Tuning a nanobody against a cathepsin propeptide inhibitor domain

The target is a cathepsin propeptide inhibitor domain-containing protein from Tenebrionidae.

Target sequence: MDQPVALTEEYIEEKWNEFKEKFRKNYADEEEENYRKGLFITSLKMVEDHNEKYENGLVNYKMGINQYADYSKDEMPSRR

Starting nanobody, numbered sequentially along the chain: EVQLVESGGGLVQAGGSLRLSCVASGITLSGSILAWYRQPPGNERDWVATILKTTTYYADSVKGRFTVSRDNAKNTLYLQMNSLEPEDTATYYCWDITHSIWGQGTLVTVSS

Every structure and binding outcome here is computed, and nothing has been measured.

Q: What is the expected binding outcome of S32H+I33V?

A: Probably unchanged binding, so the starting design stays. Binder position 32 makes no steady contact as serine or histidine. In CDR1, the shorter Val33 keeps target Ile12 but lets go of Leu7, whose backbone gains a hydrogen bond from binder Thr98.

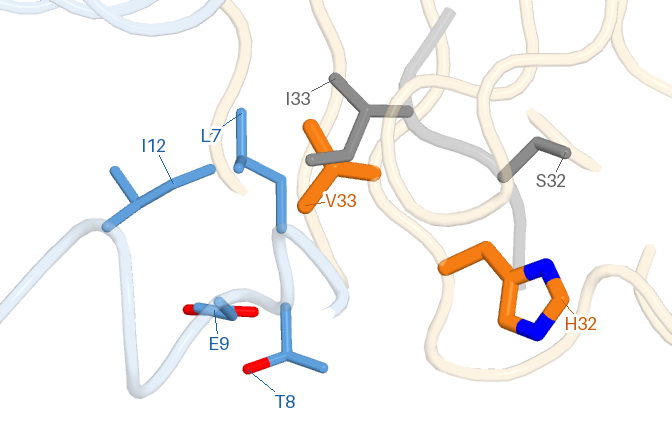
S32H+I33V near target Leu7 and Ile12, with old side chains gray, new ones orange and target residues blue. Only one of the repeated predictions is pictured each time, with dashes for its possible hydrogen bonds; the description keeps to bonds found in a majority of the models.

Q: Does the Y57A+I97T variant enhance predicted binding to the target?

A: No, it reduces it sharply, and no reliable complex emerges. Tyr57 in CDR2 normally lies along the target helix at Asn34, Lys37, Gly38 and Ile41, while Ile97 in CDR3 rests against target Lys45. Both replacements remove nonpolar surface, so either could be responsible.

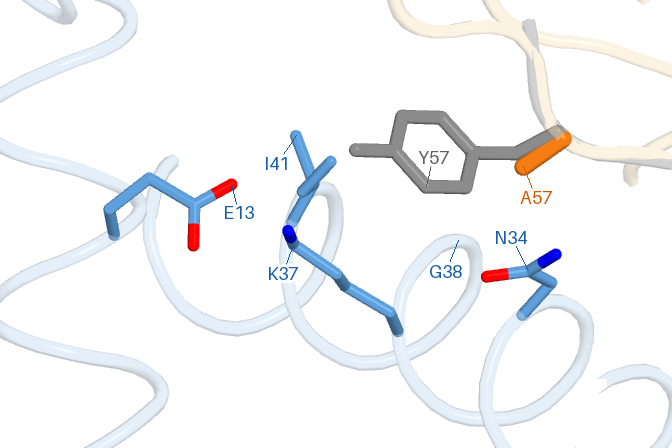
Y57A, overlaid on the earlier pose, with target Asn34, Lys37, Gly38 and Ile41.

Q: Hypothetically, would I33V+L52M+Y57F make this binder worse or better?

A: Better, by prediction, and this becomes the best design so far. Leu52 reaches only target Glu9, whereas the longer, flexible Met52 also meets Ile12 and Ile41. Phe57 keeps the tyrosine's packing without its hydrogen bond to target Lys37. Val33 and Thr98 behave as in the first variant, where valine brought no gain, so the CDR2 replacements are the likelier cause.

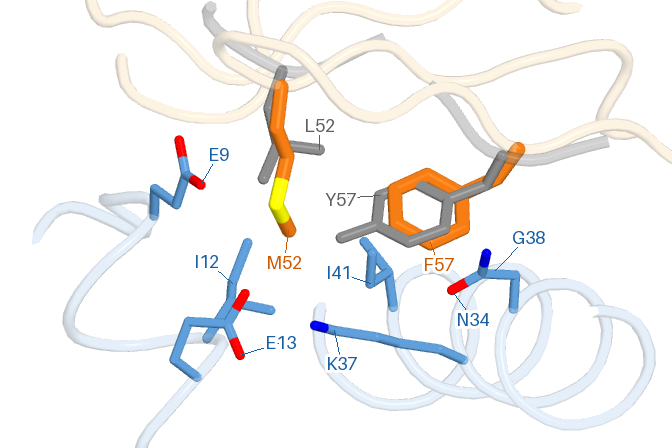
L52M and Y57F beside target Glu9, Ile12, Lys37 and Ile41.

Q: V33H+M52R: good idea or bad idea for binding?

A: Bad idea; predicted binding drops steeply, with no dependable pose. Binder Val33 and Met52 both cover target Ile12. Putting polar or charged groups against that greasy side chain is plausibly costly, even with acidic Glu9 nearby.

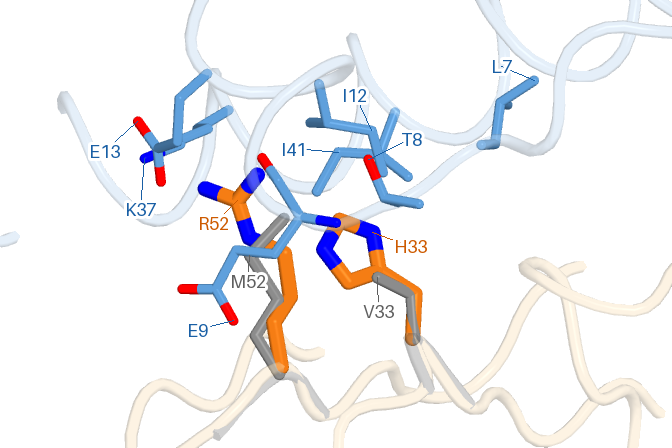
V33H+M52R, overlaid on the earlier pose, with target Glu9, Ile12 and Ile41.

Q: What is your verdict on M52Y+T98L+S100D: a help, a hindrance or neither?

A: A large predicted hindrance, leaving no convincing complex. A rigid ring may not fit where Met52 does, and leucine lacks the hydroxyl that Thr98 offers the backbone of target Leu7. Aspartate might seem suited to Ser100's hydrogen-bond partner, target Lys45, but any benefit is hidden here.

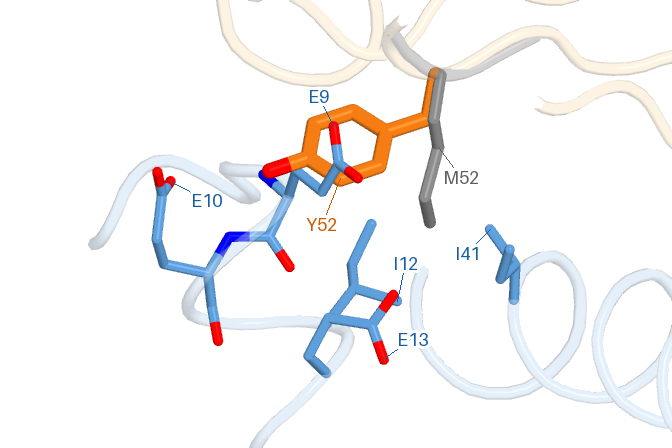
M52Y, overlaid on the earlier pose, with target Glu9, Ile12 and Ile41.

Q: What binding outcome is expected from K53A+Y58R?

A: Probably no change, and neither replacement is kept. Binder residue 53 hydrogen-bonds to target Glu9 through its backbone, which alanine does just as lysine does. Position 58 only grazes target Tyr35 in either form. Neither side chain seems to matter much.

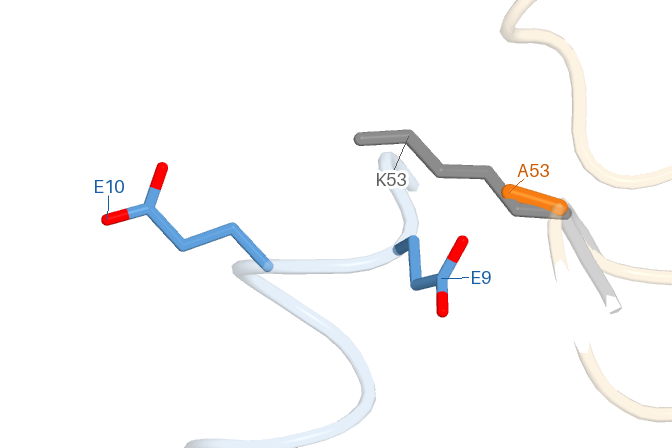
K53A beside target Glu9 and Glu10.

Q: Does V33P+T98A enhance predicted binding?

A: No, it reduces it greatly, and the binder finds no settled position. Proline may distort CDR1 where Val33 meets target Ile12, and alanine gives up the hydroxyl and some of the surface that Thr98 presents to target Leu7.

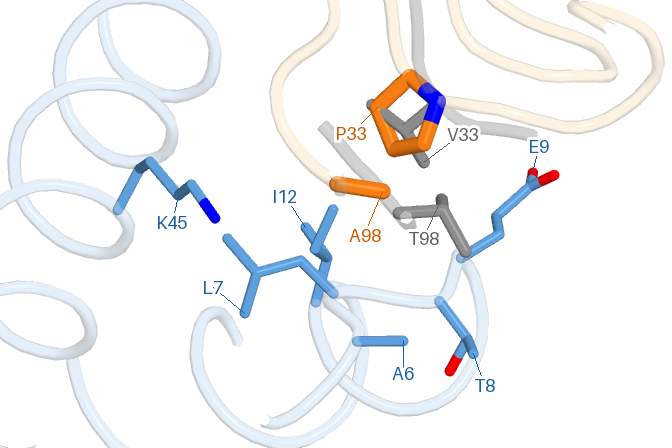
V33P+T98A with target Leu7, Thr8 and Ile12.

Q: Would K53G+W95N make the modelled binding worse or better?

A: Much better, making this the best design so far. Gly53 loses the backbone hydrogen bond to target Glu9, and Asn95 scarcely reaches target Lys45, which Trp95 leans on. Hydrogen bonds from binder Tyr37 to target Thr42 and binder Ser100 to Lys45 also go. In exchange, framework Trp47 settles against Thr42 and Trp102 against Lys45. Removing bulk may let the binder seat more snugly, though neither replacement is tested alone.

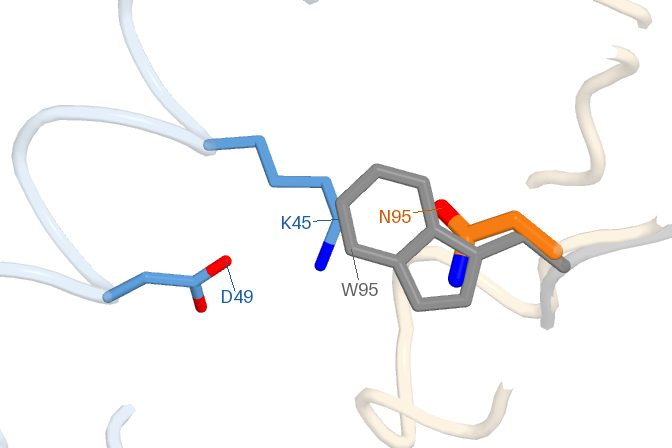
W95N beside target Lys45 and Asp49.

Q: F57Y+T98Q: good idea or bad idea?

A: Bad idea; predicted binding drops. Tyr57 covers the same target residues as Phe57. Gln98 still touches target Leu7 and Thr8, but loses both the side-chain and backbone hydrogen bonds of Thr98 to Leu7, which seems the likelier cost. Binder Trp102 also leaves target Lys45.

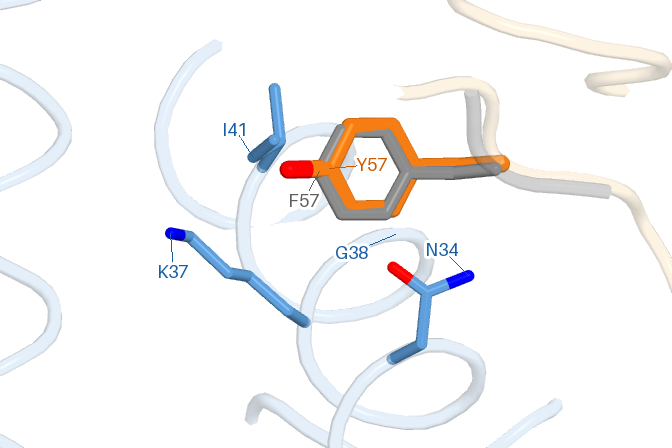
F57Y against target Asn34, Lys37, Gly38 and Ile41.

Q: Is G53S+T98V a help, a hindrance or neither?

A: A major hindrance, as modelled. Ser53, like glycine, only brushes target Glu9. Valine has threonine's shape without its hydroxyl, and Val98 keeps contact with target Leu7 but loses the hydrogen bonds and Thr8. This suggests that shape alone is insufficient there. Binder Trp47 also parts from target Thr42, while Glu44 gains target Lys73.

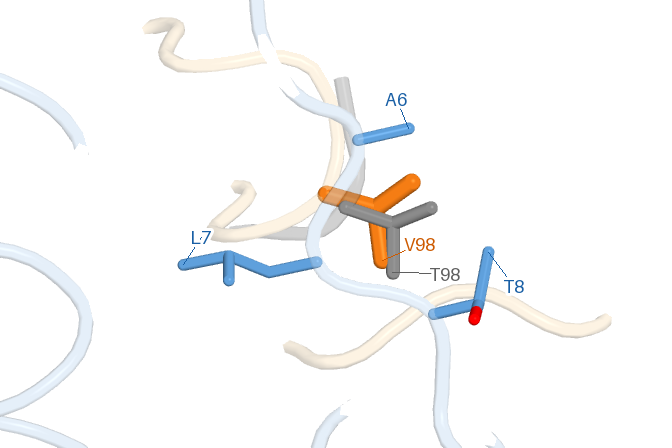
T98V beside target Ala6, Leu7 and Thr8.

Q: What is the expected outcome of T55S+F57R?

A: Probably much diminished binding. Binder position 55 loses only a faint contact with target Asn34. Arg57 hydrogen-bonds to that residue's backbone, but gives up Ile41 and brings positive charge close to target Lys37, a likely repulsion. Binder Ile97 also slips off target Lys45, and new framework contacts with target Tyr35 and Thr42 do not compensate.

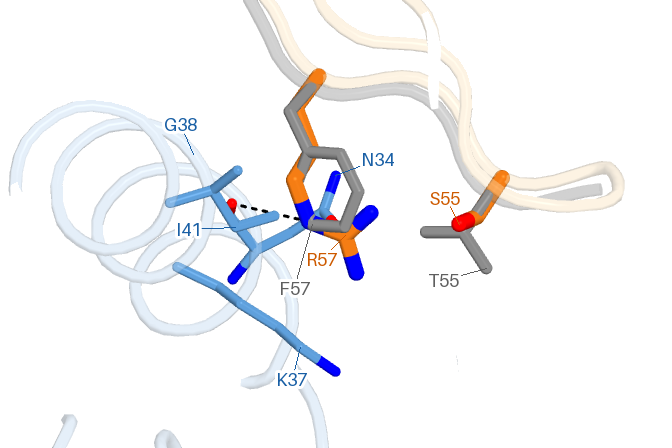
T55S+F57R near target Asn34, Lys37 and Ile41.

Q: Does F57D+I97N+S100K enhance predicted binding?

A: No, it falls a long way, with no trustworthy pose. On paper, Asp57 complements target Lys37 and Lys100 complements target Asp49, which Ser100 only skims. But the variant sacrifices the Phe57 ring and the packing of Ile97 on target Leu7 and Lys45. Possible charge pairs appear a poor trade for that nonpolar contact.

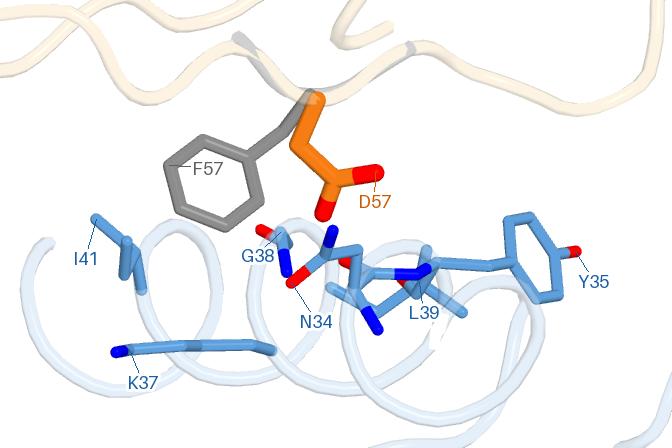
F57D, overlaid on the earlier pose, with target Asn34, Lys37, Gly38 and Ile41.

Q: Hypothetically, would M52I+S100T make binding worse or better?

A: Far worse in the prediction, which yields no reliable complex although both replacements look mild. Branched isoleucine may be unable to follow Met52 across target Glu9, Ile12 and Ile41. Binder Ser100 hardly meets target Asp49, so its contacts say little about the threonine's role.

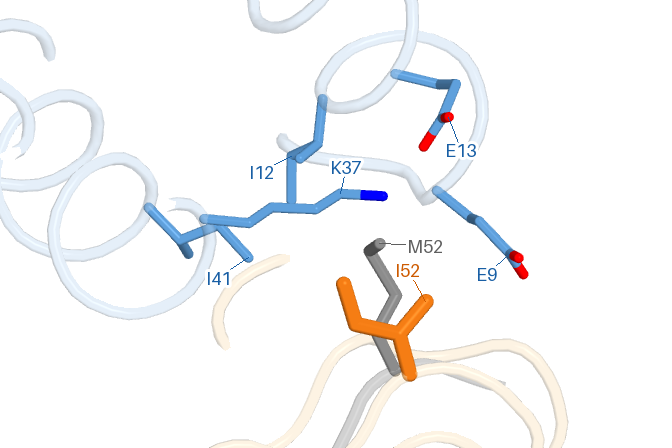
M52I beside target Glu9, Ile12 and Ile41.

Q: F57Y+N95W+T98S: good idea or bad idea?

A: Bad idea; computed binding drops heavily. Tyr57 packs as Phe57 does. Trp95 returns to target Lys45 and the earlier hydrogen bonds of binder Tyr37 and Ser100 reappear, but Trp102 loses Lys45. Ser98 keeps a hydrogen bond to target Leu7 while losing the backbone pairing and its packing on Leu7 and Thr8. More hydrogen bonds elsewhere evidently need not mean a better fit.

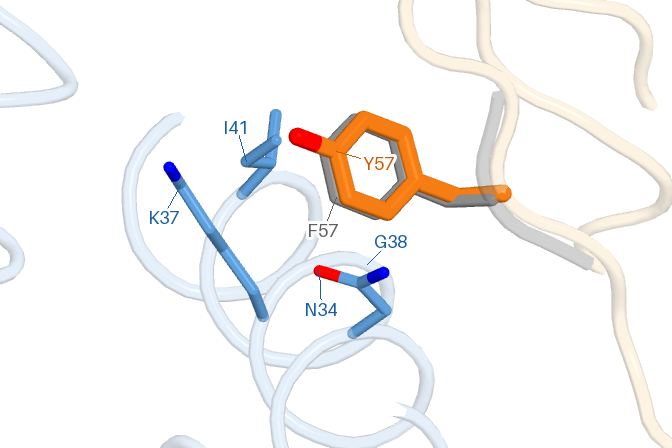
F57Y with target Asn34, Lys37, Gly38 and Ile41.

Q: Could you give a verdict on V33I+T98D: help, hindrance or neither?

A: A strong predicted hindrance. Ile33 shifts to target Thr8, away from Glu9 and Ile12, which Val33 touches. Asp98 still hydrogen-bonds to target Leu7, but loses the backbone pairing and Thr8, and binder Trp102 leaves target Lys45. Isoleucine and valine looked equivalent earlier, so aspartate is the stronger suspect.

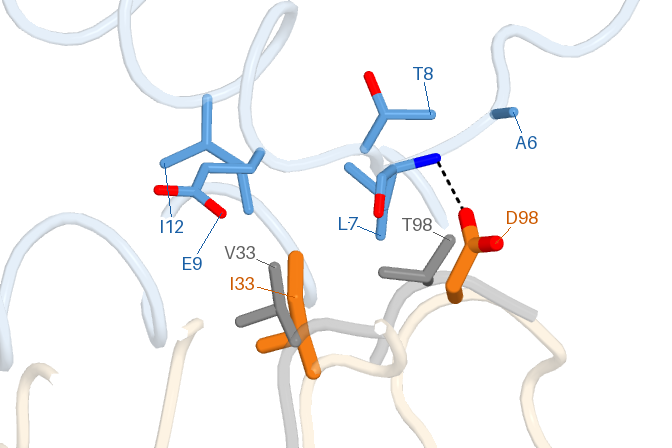
V33I+T98D near target Leu7, Thr8, Glu9 and Ile12.

Q: What is the expected binding outcome of A59Y+H99F?

A: Probably improved binding, and this is now the best design so far. Ala59 in CDR2 scarcely reaches target Tyr35, whereas Tyr59 lies against target Leu39 and Ser72 and hydrogen-bonds to Asp74. In CDR3, His99 has no steady partner, but Phe99 meets target Ala6. Both rings extend the interface from little-used positions, and either may contribute.

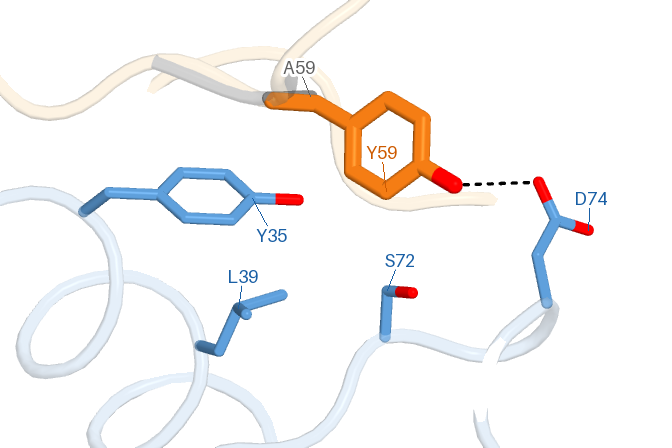
A59Y with target Tyr35, Leu39, Ser72 and Asp74.

Q: Does V33L+F57Y enhance predicted binding?

A: No, it reduces it greatly. Leu33 adds target Thr8 and Glu9 to Val33's contact with Ile12, and Tyr57 matches Phe57's packing. However, binder Thr98 loses target Thr8 and Trp102 loses Lys45. The larger leucine may nudge the binder out of place, though the tyrosine could share the blame.

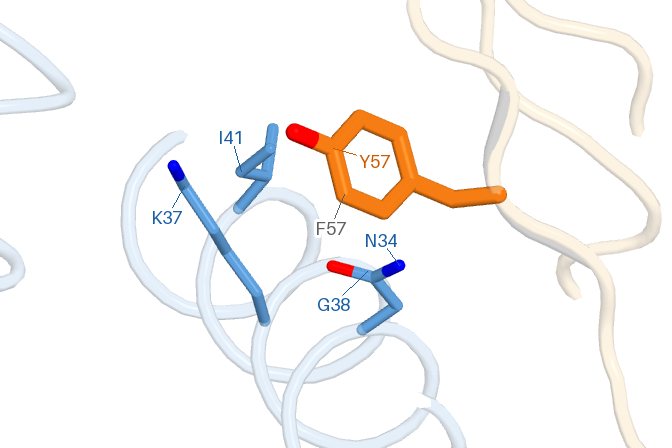
F57Y alongside target Asn34, Lys37, Gly38 and Ile41.

The best design overall carries I33V+L52M+K53G+Y57F+A59Y+W95N+H99F and is predicted to bind far better than the start.

Final sequence: EVQLVESGGGLVQAGGSLRLSCVASGITLSGSVLAWYRQPPGNERDWVATIMGTTTFYYDSVKGRFTVSRDNAKNTLYLQMNSLEPEDTATYYCNDITFSIWGQGTLVTVSS

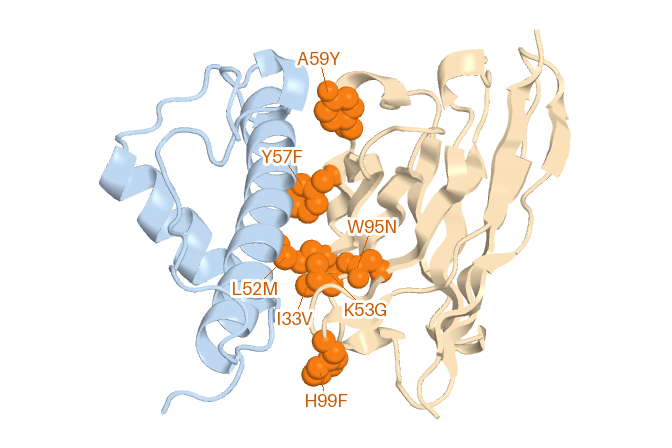
The final complex, with the target pale blue, the binder pale orange and side chains that differ from the start as orange spheres.

The predictions favor nonpolar coverage of this target's helices: a compact valine at binder position 33 on target Ile12, a flexible methionine at 52 reaching Ile12 and Ile41, and phenylalanine at 57 along Asn34 to Ile41. Binder Ile97 and Trp102 rest on target Lys45, with Trp47 and Tyr37 on target Thr42. Smaller residues at 53 and 95 are favored as a pair.

At the target's N-terminal loop, they favor threonine at binder position 98, which both hydrogen-bonds to Leu7 and packs against Leu7 and Thr8. Aromatic rings at 59 and 99 widen the footprint, while binder Asp46 and Lys63 form salt bridges with target Lys73 and Glu31.

They disfavor variants that put charge at binder positions 52 or 57, make 97 polar, enlarge 33 or give it proline, or replace Met52, Thr98 or Ser100. Since the replacements always come in groups, these are recurring patterns rather than isolated effects.